Scientist: The target is the Ig-like C2-type domain of human sialoadhesin: EGVRVILAPEAAVPEGAPITVTCADPAAHAPTLYTWYHNGRWLQEGPAASLSFLVATRAHAGAYSCQAQDAQGTRSSRPAALQ

The starting antibody Fv, numbered sequentially along each chain, is: VH: EVQLVESGGGLVQPGGSLRLSCAASGFTLSDDQMNWVRQAPGKGLEWVGEILNTFIGGTTHYAESVKGRFTISRDDSKNSLYLQMNSLKTEDTAVYYCARTAKSEGGGRFRRTGFDPWGQGTTVTVSS VL: DIVMTQTPLSLSVTPGQPASISCKSSQSLTTGNGYTYLNWVLQKPGQSPQRLIYEVSNRDSGVPDRFSGSGSGTDFTLKISRVEAEDVGVYYCMQSFYGYTFGQGTKLEIK

A model of the two together, with the target as the first chain:
């Protein structure tokens, strides 16, 4: 239980296919700030729980993790690999 | 020198459409998160919307007051940002600024630090 | 969603005297990572807005040291130790924690 990165439709997608990466936090309470990391490097932060890549490239491959921050504190995910 | 220059403002009737442009120089616009901010006459600043960097799909988000009527886009070949405004209302009268999301860097970690730079603004007047 | 409230909305200051602007947020802008998402923006007459201070207290490049920011949680202050004629304009506090919200602005004028 806890914050997880969910890859949809699946963790391995062909180049050019769409992919959605979601920071699933069962304890989330709005407003929540989501911070995203790709291979341990800061990627983006904002209010949206999901990142959508309409056209996947080889550059998108790697490990994604997220951090959810709200009034109750900060919760972090384990990395999930996109292939 | 990093610079943003807006254009395309003008007078338009309610219900009309207008497209604003923001030309960037001194940086690659597609690498950054970009914003539109407006200022009605005699009023404060109001965020309009954002477009995320190209790596993460260029996703857009909008203030509730403009959602469904305004569309942010970018043309990487022209290093330019656009704001398409449809179904304009008199309350959309404002100076419109484009602005880059600034971030501070430290140890491979970044945090958003407001907007820097801002463009010079372009005026939109919606009246009969 | 996060409301930013500035006081006062207008200031008239004799040159050389101090000025102080208060900004309150409807919720804490400090996160578990220690970062505080509070910024100050200055719009001089006839000009576009420009960033003045970021992360509560860090002056942007070219901002004189007579400007200082302070605060934590929900309460923030911008101080100008000795106001000069070039400081006239409208000062906005701005949060970047959840979306982007500006205070109403504080107009600074010289007497």
């Amino acid at each position: 239980e806890g914050v997880r990165v969910i890859l949809a439709p699946e963790a391995a997608v062909p180049e050019g296919a769409p992919i959605t990466v979601t920071c699933a936090d069962p304890a989330a309470h709005a407003p929540t700030l989501y911070t995203w990391y790709h291979n341990g490097r800061w990627l983006q932060e904002g209010p949206a729980a999901s990142l959508s890549f309409l056209v996947a490239t080889r550059a998108h491959a790697g490990a994604y993790s997220c951090q959810a921050q709200d009034a109750q504190g900060t919760r972090s995910s384990r990395p999930a690999a996109l292939q | 020198e990093v610079q943003l220059v807006e254009s395309g403002g003008g007078l338009v009737q309610p219900g009309g459409s207008l497209r604003l442009s923001c030309a960037a120089s001194g940086f690659t616009l597609s690498d950054d998160q970009m914003n539109w901010v407006r200022q009605a006459p005699g009023k404060g600043l109001e965020w309009v919307g954002e477009i995320l960097n190209t790596f993460i799909g260029g996703t857009t988000h909008y203030a509730e007051s403009v959602k469904g009527r305004f569309t942010i886009s970018r043309d990487d070949s022209k290093n330019s940002l656009y704001l398409q405004m449809n179904s304009l209302k008199t309350e959309d009268t404002a100076v419109y600024y484009c602005a880059r999301t600034a971030k501070s860097e430290g140890g491979g970690r970044f945090r958003r630090t407001g907007f820097d730079p801002w463009g010079q603004g372009t005026t939109v007047t919606v009246s009969s | 969603d996060i409301v930013m409230t500035q006081t006062p909305l207008s200031l008239s200051v004799t040159p050389g005297q101090p000025a102080s602007i208060s900004c309150k947020s409807s919720q804490s802008l400090t996160t578990g990572n220690g970062y505080t998402y509070l910024n100050w923006v200055l719009q001089k007459p006839g000009q576009s807005p420009q960033r003045l201070i970021y992360e509560v207290s860090n002056r942007d490049s070219g901002v004189p040291d007579r400007f200082s920011g302070s605060g934590s949680g929900t309460d923030f202050t911008l101080k100008i130790s000795r106001v000069e004629a070039e400081d006239v304009g409208v000062y906005y506090c701005m949060q970047s924690f959840y979306g982007y919200t500006f205070g109403q602005g504080t107009k600074l004028e010289i007497k």

Colleague: Every structure and binding outcome here is a computed prediction, not a measurement.

Scientist: The first candidate is heavy G108W + light Y37F. The glycine grazes target W42, while the tyrosine lies against target L33 and hydrogen-bonds to E45. What happens?

Colleague: It scores below the start, which remains the baseline. No reliable pose emerges, so neither replacement can be singled out.

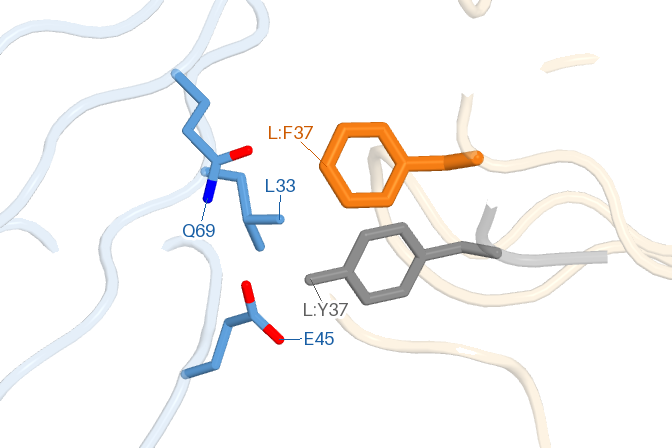
Light Y37F is shown by target L33 and E45, with the old side chain gray, the new one orange and target residues blue. Only one of the repeated predictions is pictured each time, with dashes for its possible hydrogen bonds; a bond that most other predictions lack is treated as absent in the text.

Scientist: What about heavy I56L+K103Y? The isoleucine touches target L43, Q44, L51 and F53, and the lysine rests on target W42.

Colleague: This is a better predicted binder and becomes the baseline. The leucine keeps those contacts except F53, the tyrosine meets W42, and light N33 gains a hydrogen bond to target Q67. An aromatic ring may suit the tryptophan, but this pair cannot apportion credit.

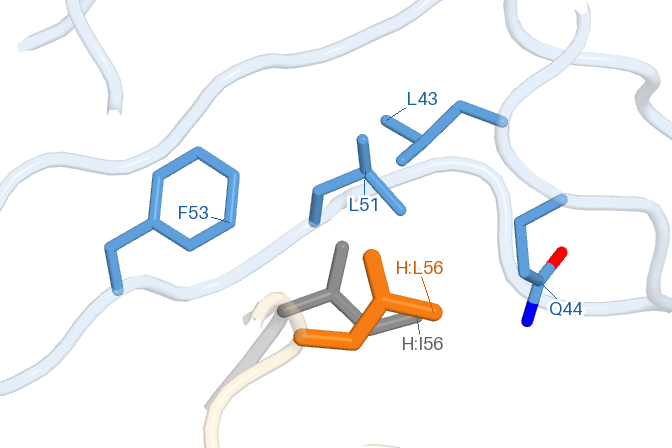
Heavy I56L is shown among target L43, Q44, L51 and F53.

Scientist: And light Y37F alone, removing the hydroxyl that bonds to target E45?

Colleague: It scores below the baseline. The ring still touches target L33 and E45, but the hydrogen bond goes. Heavy R112 also loses its salt bridge and other contacts with E45, bonding to its backbone instead. The hydroxyl probably helps position that glutamate.

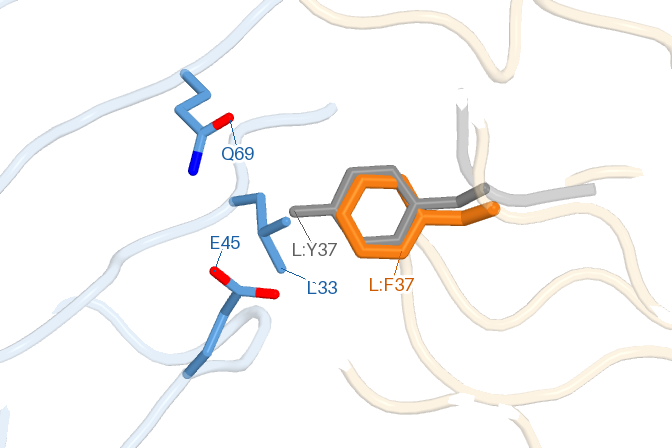
Light Y37F appears with target L33, E45 and Q69.

Scientist: Heavy R109 hydrogen-bonds to target Y37. How does heavy R109Q fare?

Colleague: About level with the baseline, so arginine stays. The glutamine leans on target W42, and light N33 gains a bond to target Q69, perhaps offsetting the lost contact.

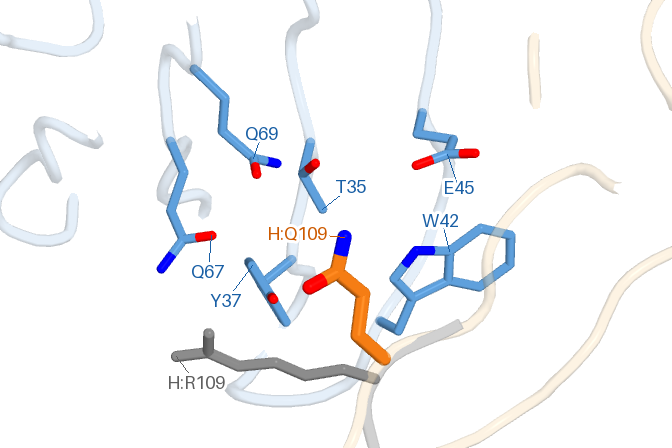
Heavy R109Q is drawn with target Y37, W42 and Q69.

Scientist: Heavy L56, in CDR-H2, sits against target L43, Q44 and L51. What does heavy L56Y do?

Colleague: It makes a far poorer predicted binder, with no dependable placement on the target. Tyrosine may be too bulky or polar for this largely hydrophobic patch.

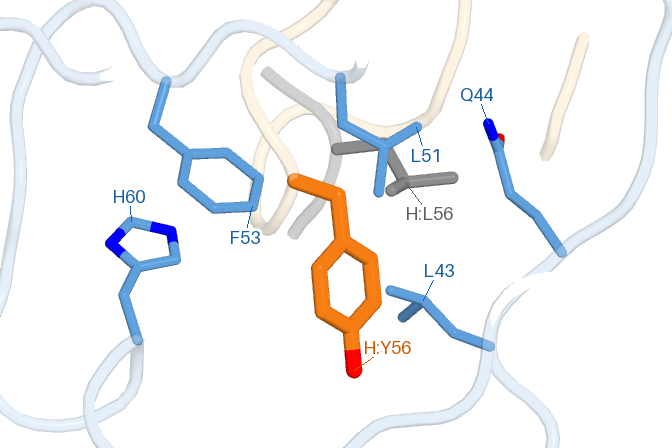
Heavy L56Y is shown with target L43, Q44 and L51.

Scientist: Next door, heavy F55 touches target H38, L43, A59 and H60, its backbone bonding to H60. What about heavy F55Y?

Colleague: That scores below the baseline. The tyrosine keeps touching L43 and H60 and bonds to H38 and the A59 backbone, but the bond to H60 disappears. The new polar contacts may not repay the cost of stripping water from a hydroxyl.

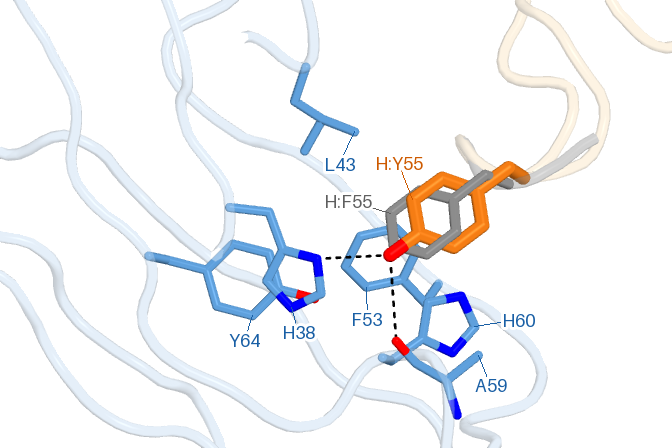
Heavy F55Y appears among target H38, L43, A59 and H60.

Scientist: In CDR-H3, heavy R112 holds target E45 through a salt bridge and a backbone hydrogen bond. And heavy R112W?

Colleague: It falls far below the baseline, and its pose is uncertain. Tryptophan cannot pair with the negative charge, which is the likely problem, along with its bulk.

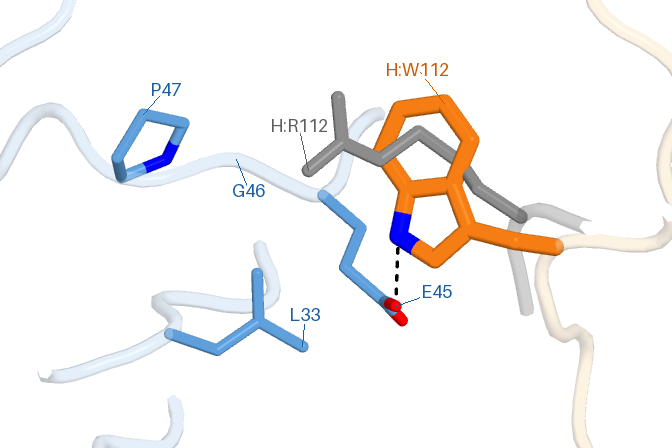
Heavy R112W is drawn near target E45, G46 and P47.

Scientist: Light T31 contacts and hydrogen-bonds to target Q69. What comes of light T31K?

Colleague: A much poorer predicted binder. There is no trustworthy pose to inspect, but a long, charged lysine probably cannot reproduce threonine's short-range contact.

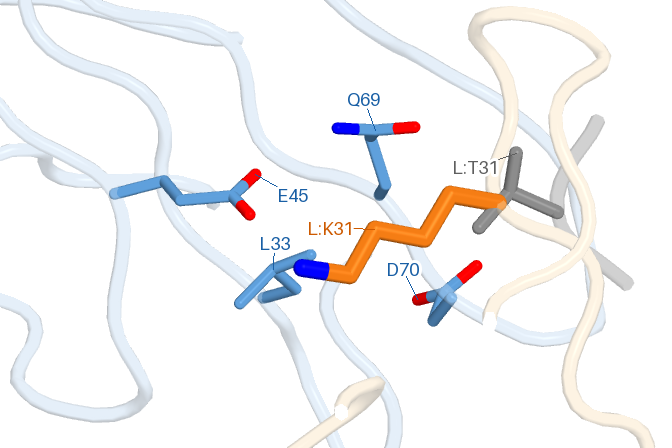
Light T31K is overlaid on the baseline's pose near target Q69 and D70.

Scientist: Light G32 only brushes target D70, G73 and T74. How about light G32L?

Colleague: It scores below the baseline, although the leucine settles against G73. The contacts don't explain this; the loop may need glycine's flexibility.

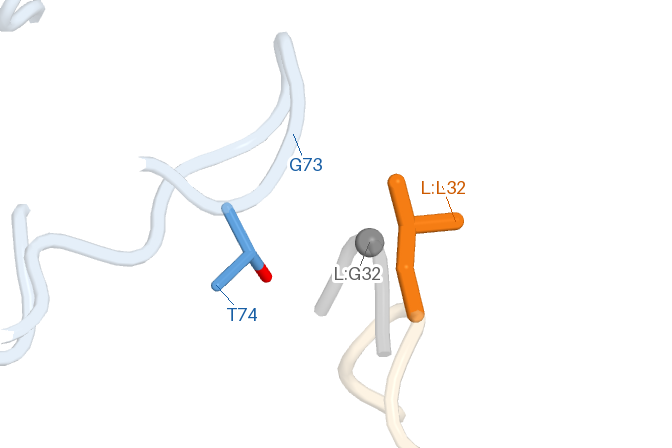
Light G32L is shown beside target G73 and T74.

Scientist: Heavy L56I puts isoleucine back where leucine meets target L43, Q44 and L51. What follows?

Colleague: The candidate is a poorer predicted binder. Isoleucine trades target L51 for F53, and heavy R112 loses its salt bridge, though light N33 gains a bond to target Q69. With heavy Y103 held constant, this isolates a preference for leucine, plausibly because of where its side chain branches.

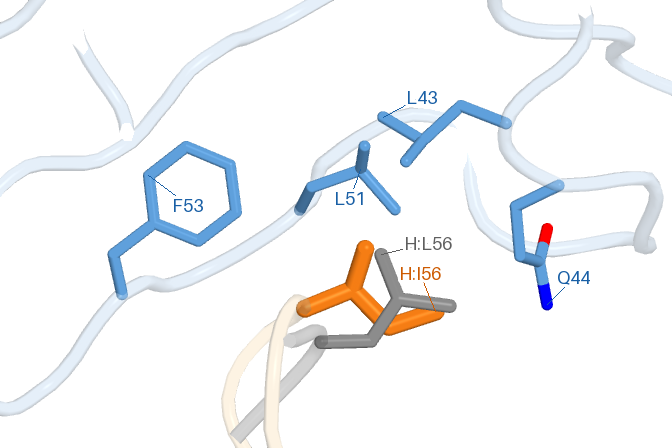
Heavy L56I appears with target L43, Q44, L51 and F53.

Scientist: Consider heavy L56Y+F110K. The leucine occupies that same patch, and the phenylalanine lies against target W42 and bonds to it through the backbone. How does that rank?

Colleague: Below the baseline, with no settled pose. Heavy L56Y is unfavorable alone, so the lysine's own effect is unclear.

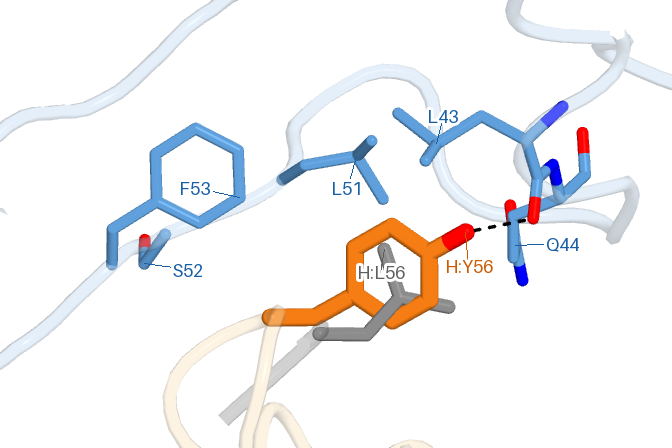
Heavy L56Y is drawn among target L43, Q44, L51 and F53.

Scientist: Heavy G57 has no lasting contact with the target. What does heavy G57S give?

Colleague: A better predicted binder, carried forward as the baseline. The serine hydrogen-bonds to the backbone of target S52 and L54 and nestles against L54. Heavy F55 also reaches target F53, and light N33 bonds to target Q69. A small hydroxyl seems well matched to this available stretch of backbone.

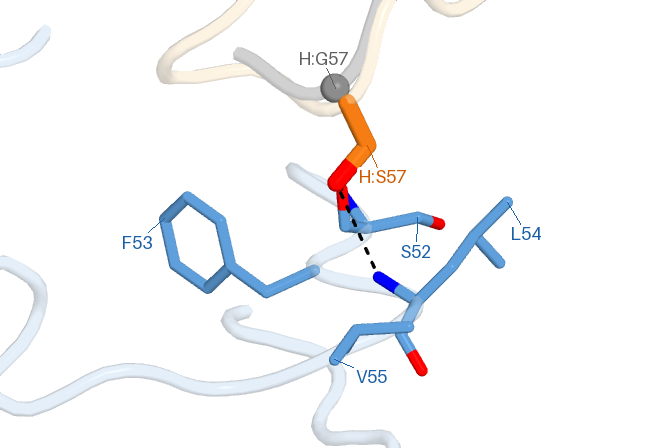
Heavy G57S is shown alongside target S52, F53 and L54.

Scientist: And heavy S57P, replacing the serine that bonds to target S52 and L54?

Colleague: That scores far below the baseline. Proline touches target S52 and F53 without those bonds, and heavy R109 loses its bond to target Y37. Proline has no hydrogen-bond donor and constrains the loop, either of which could explain the drop.

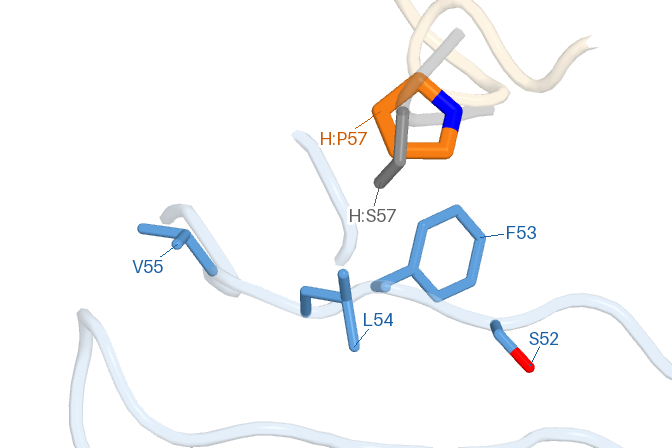
Heavy S57P appears beside target S52, F53 and L54.

Scientist: Heavy Y103 rests on target W42, and heavy R111 skims target E45. What about heavy Y103D+R111L?

Colleague: Together they make a poorer predicted binder. The aspartate hardly reaches W42, and the leucine stays marginal at E45. Heavy R112 loses its salt bridge, and light N33 its bonds to target T74. Reduced packing or a less positive loop near E45 could be responsible.

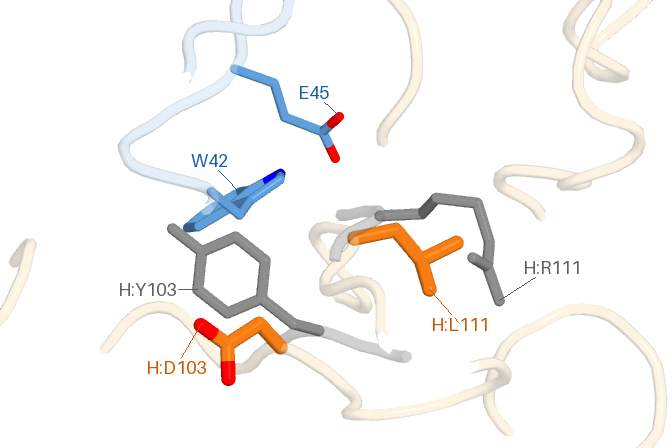
Heavy Y103D+R111L is drawn with target W42 and E45.

Scientist: In CDR-L3, light F97 touches target P31 and L33. How does light F97V compare?

Colleague: It scores about the same, and phenylalanine stays. Valine keeps only L33, while neighboring light-chain contacts rearrange. A large ring appears dispensable here.

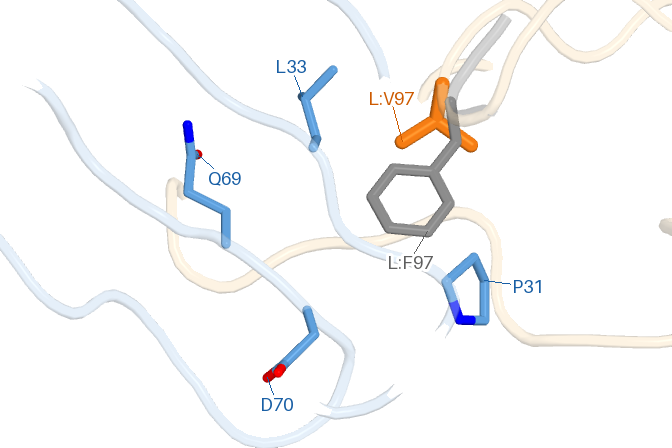
Light F97V is shown near target P31 and L33.

Scientist: Light Y98 lies against target P31 and P47. And light Y98F?

Colleague: Essentially a tie, leaving the baseline unchanged. Phenylalanine keeps both prolines and adds target T32, while heavy R109 bonds to target T35. The hydroxyl seems to contribute little.

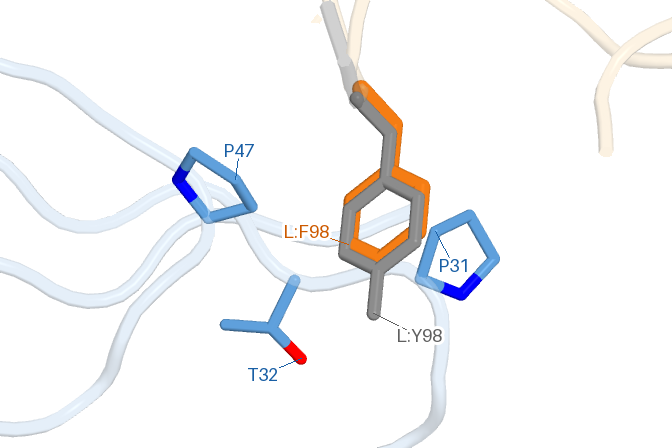
Light Y98F appears with target P31, T32 and P47.

Scientist: What of heavy L56Y + light Y98H, changing the leucine on target L43, Q44 and L51 and the tyrosine on those prolines?

Colleague: It scores far below the baseline. Both new rings keep the old contacts and add others, including a bond from heavy Y56 to the target L43 backbone. However, heavy S57 loses its bond to target S52, heavy R109 its bond to target Y37, and heavy R112 its salt bridge. Fitting in the tyrosine may disturb the wider interface, though the histidine's share is unknown.

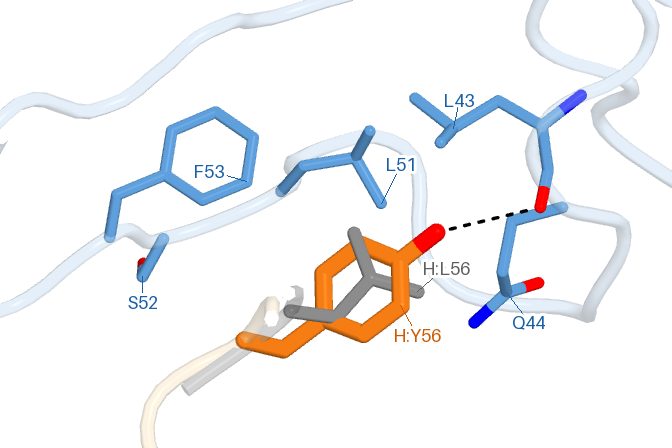
Heavy L56Y is shown with target L43, L51, S52 and F53.

Scientist: Light G99 makes no consistent target contact. What happens with light G99Y?

Colleague: It scores above the baseline and is kept. The tyrosine lies against target P47, and heavy R112 adds a bond to the target E45 backbone. Aromatic rings often stack well on proline, which probably helps here.

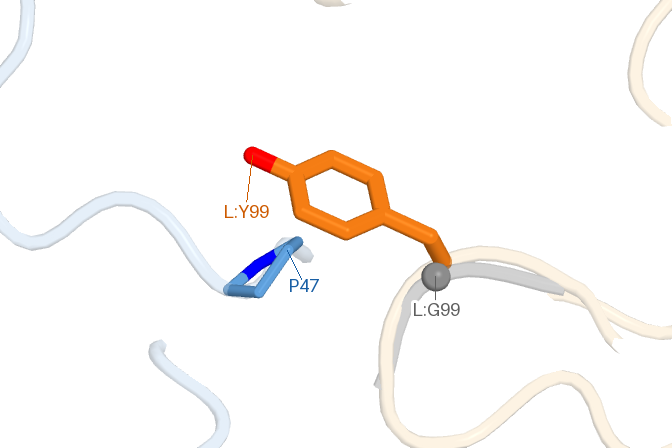
Light G99Y is drawn beside target P47.

Scientist: Which candidate ranks highest overall?

Colleague: The one carrying heavy I56L+G57S+K103Y and light G99Y. It is a far better predicted binder than the start, with moderate confidence in its modelled interface: VH: EVQLVESGGGLVQPGGSLRLSCAASGFTLSDDQMNWVRQAPGKGLEWVGEILNTFLSGTTHYAESVKGRFTISRDDSKNSLYLQMNSLKTEDTAVYYCARTAYSEGGGRFRRTGFDPWGQGTTVTVSS VL: DIVMTQTPLSLSVTPGQPASISCKSSQSLTTGNGYTYLNWVLQKPGQSPQRLIYEVSNRDSGVPDRFSGSGSGTDFTLKISRVEAEDVGVYYCMQSFYYYTFGQGTKLEIK

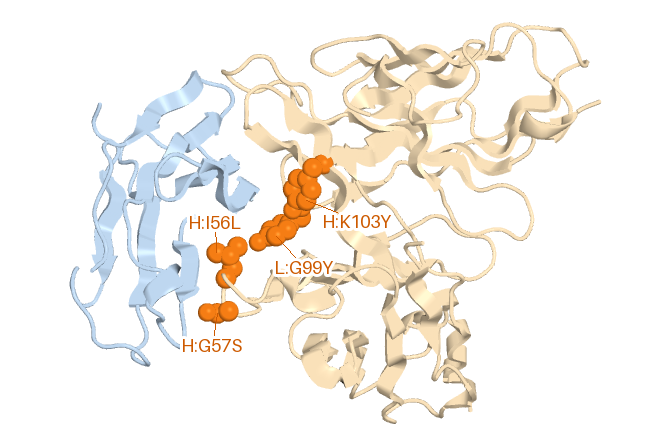
The final complex shows the target pale blue, the binder pale orange and side chains differing from the start as orange spheres.

Scientist: So what does this target want from a binder?

Colleague: The predictions favor phenylalanine at heavy 55 and leucine at heavy 56 on the hydrophobic patch around target L43, with serine at heavy 57 bonding to the nearby backbone. At target E45, they favor the positive charge of heavy R112 and the hydroxyl of light Y37, and at target Q69 the short, polar light T31. A ring at light 99 suits target P47. Heavy Y103 and F110 cover target W42, though neither is varied alone. Heavy 109 tolerates glutamine, light 97 valine and light 98 phenylalanine.

They disfavor tyrosine at heavy 55 or 56, isoleucine at heavy 56, proline at heavy 57, lysine at light 31, leucine at light 32, and replacements that remove the charge or hydroxyl holding target E45.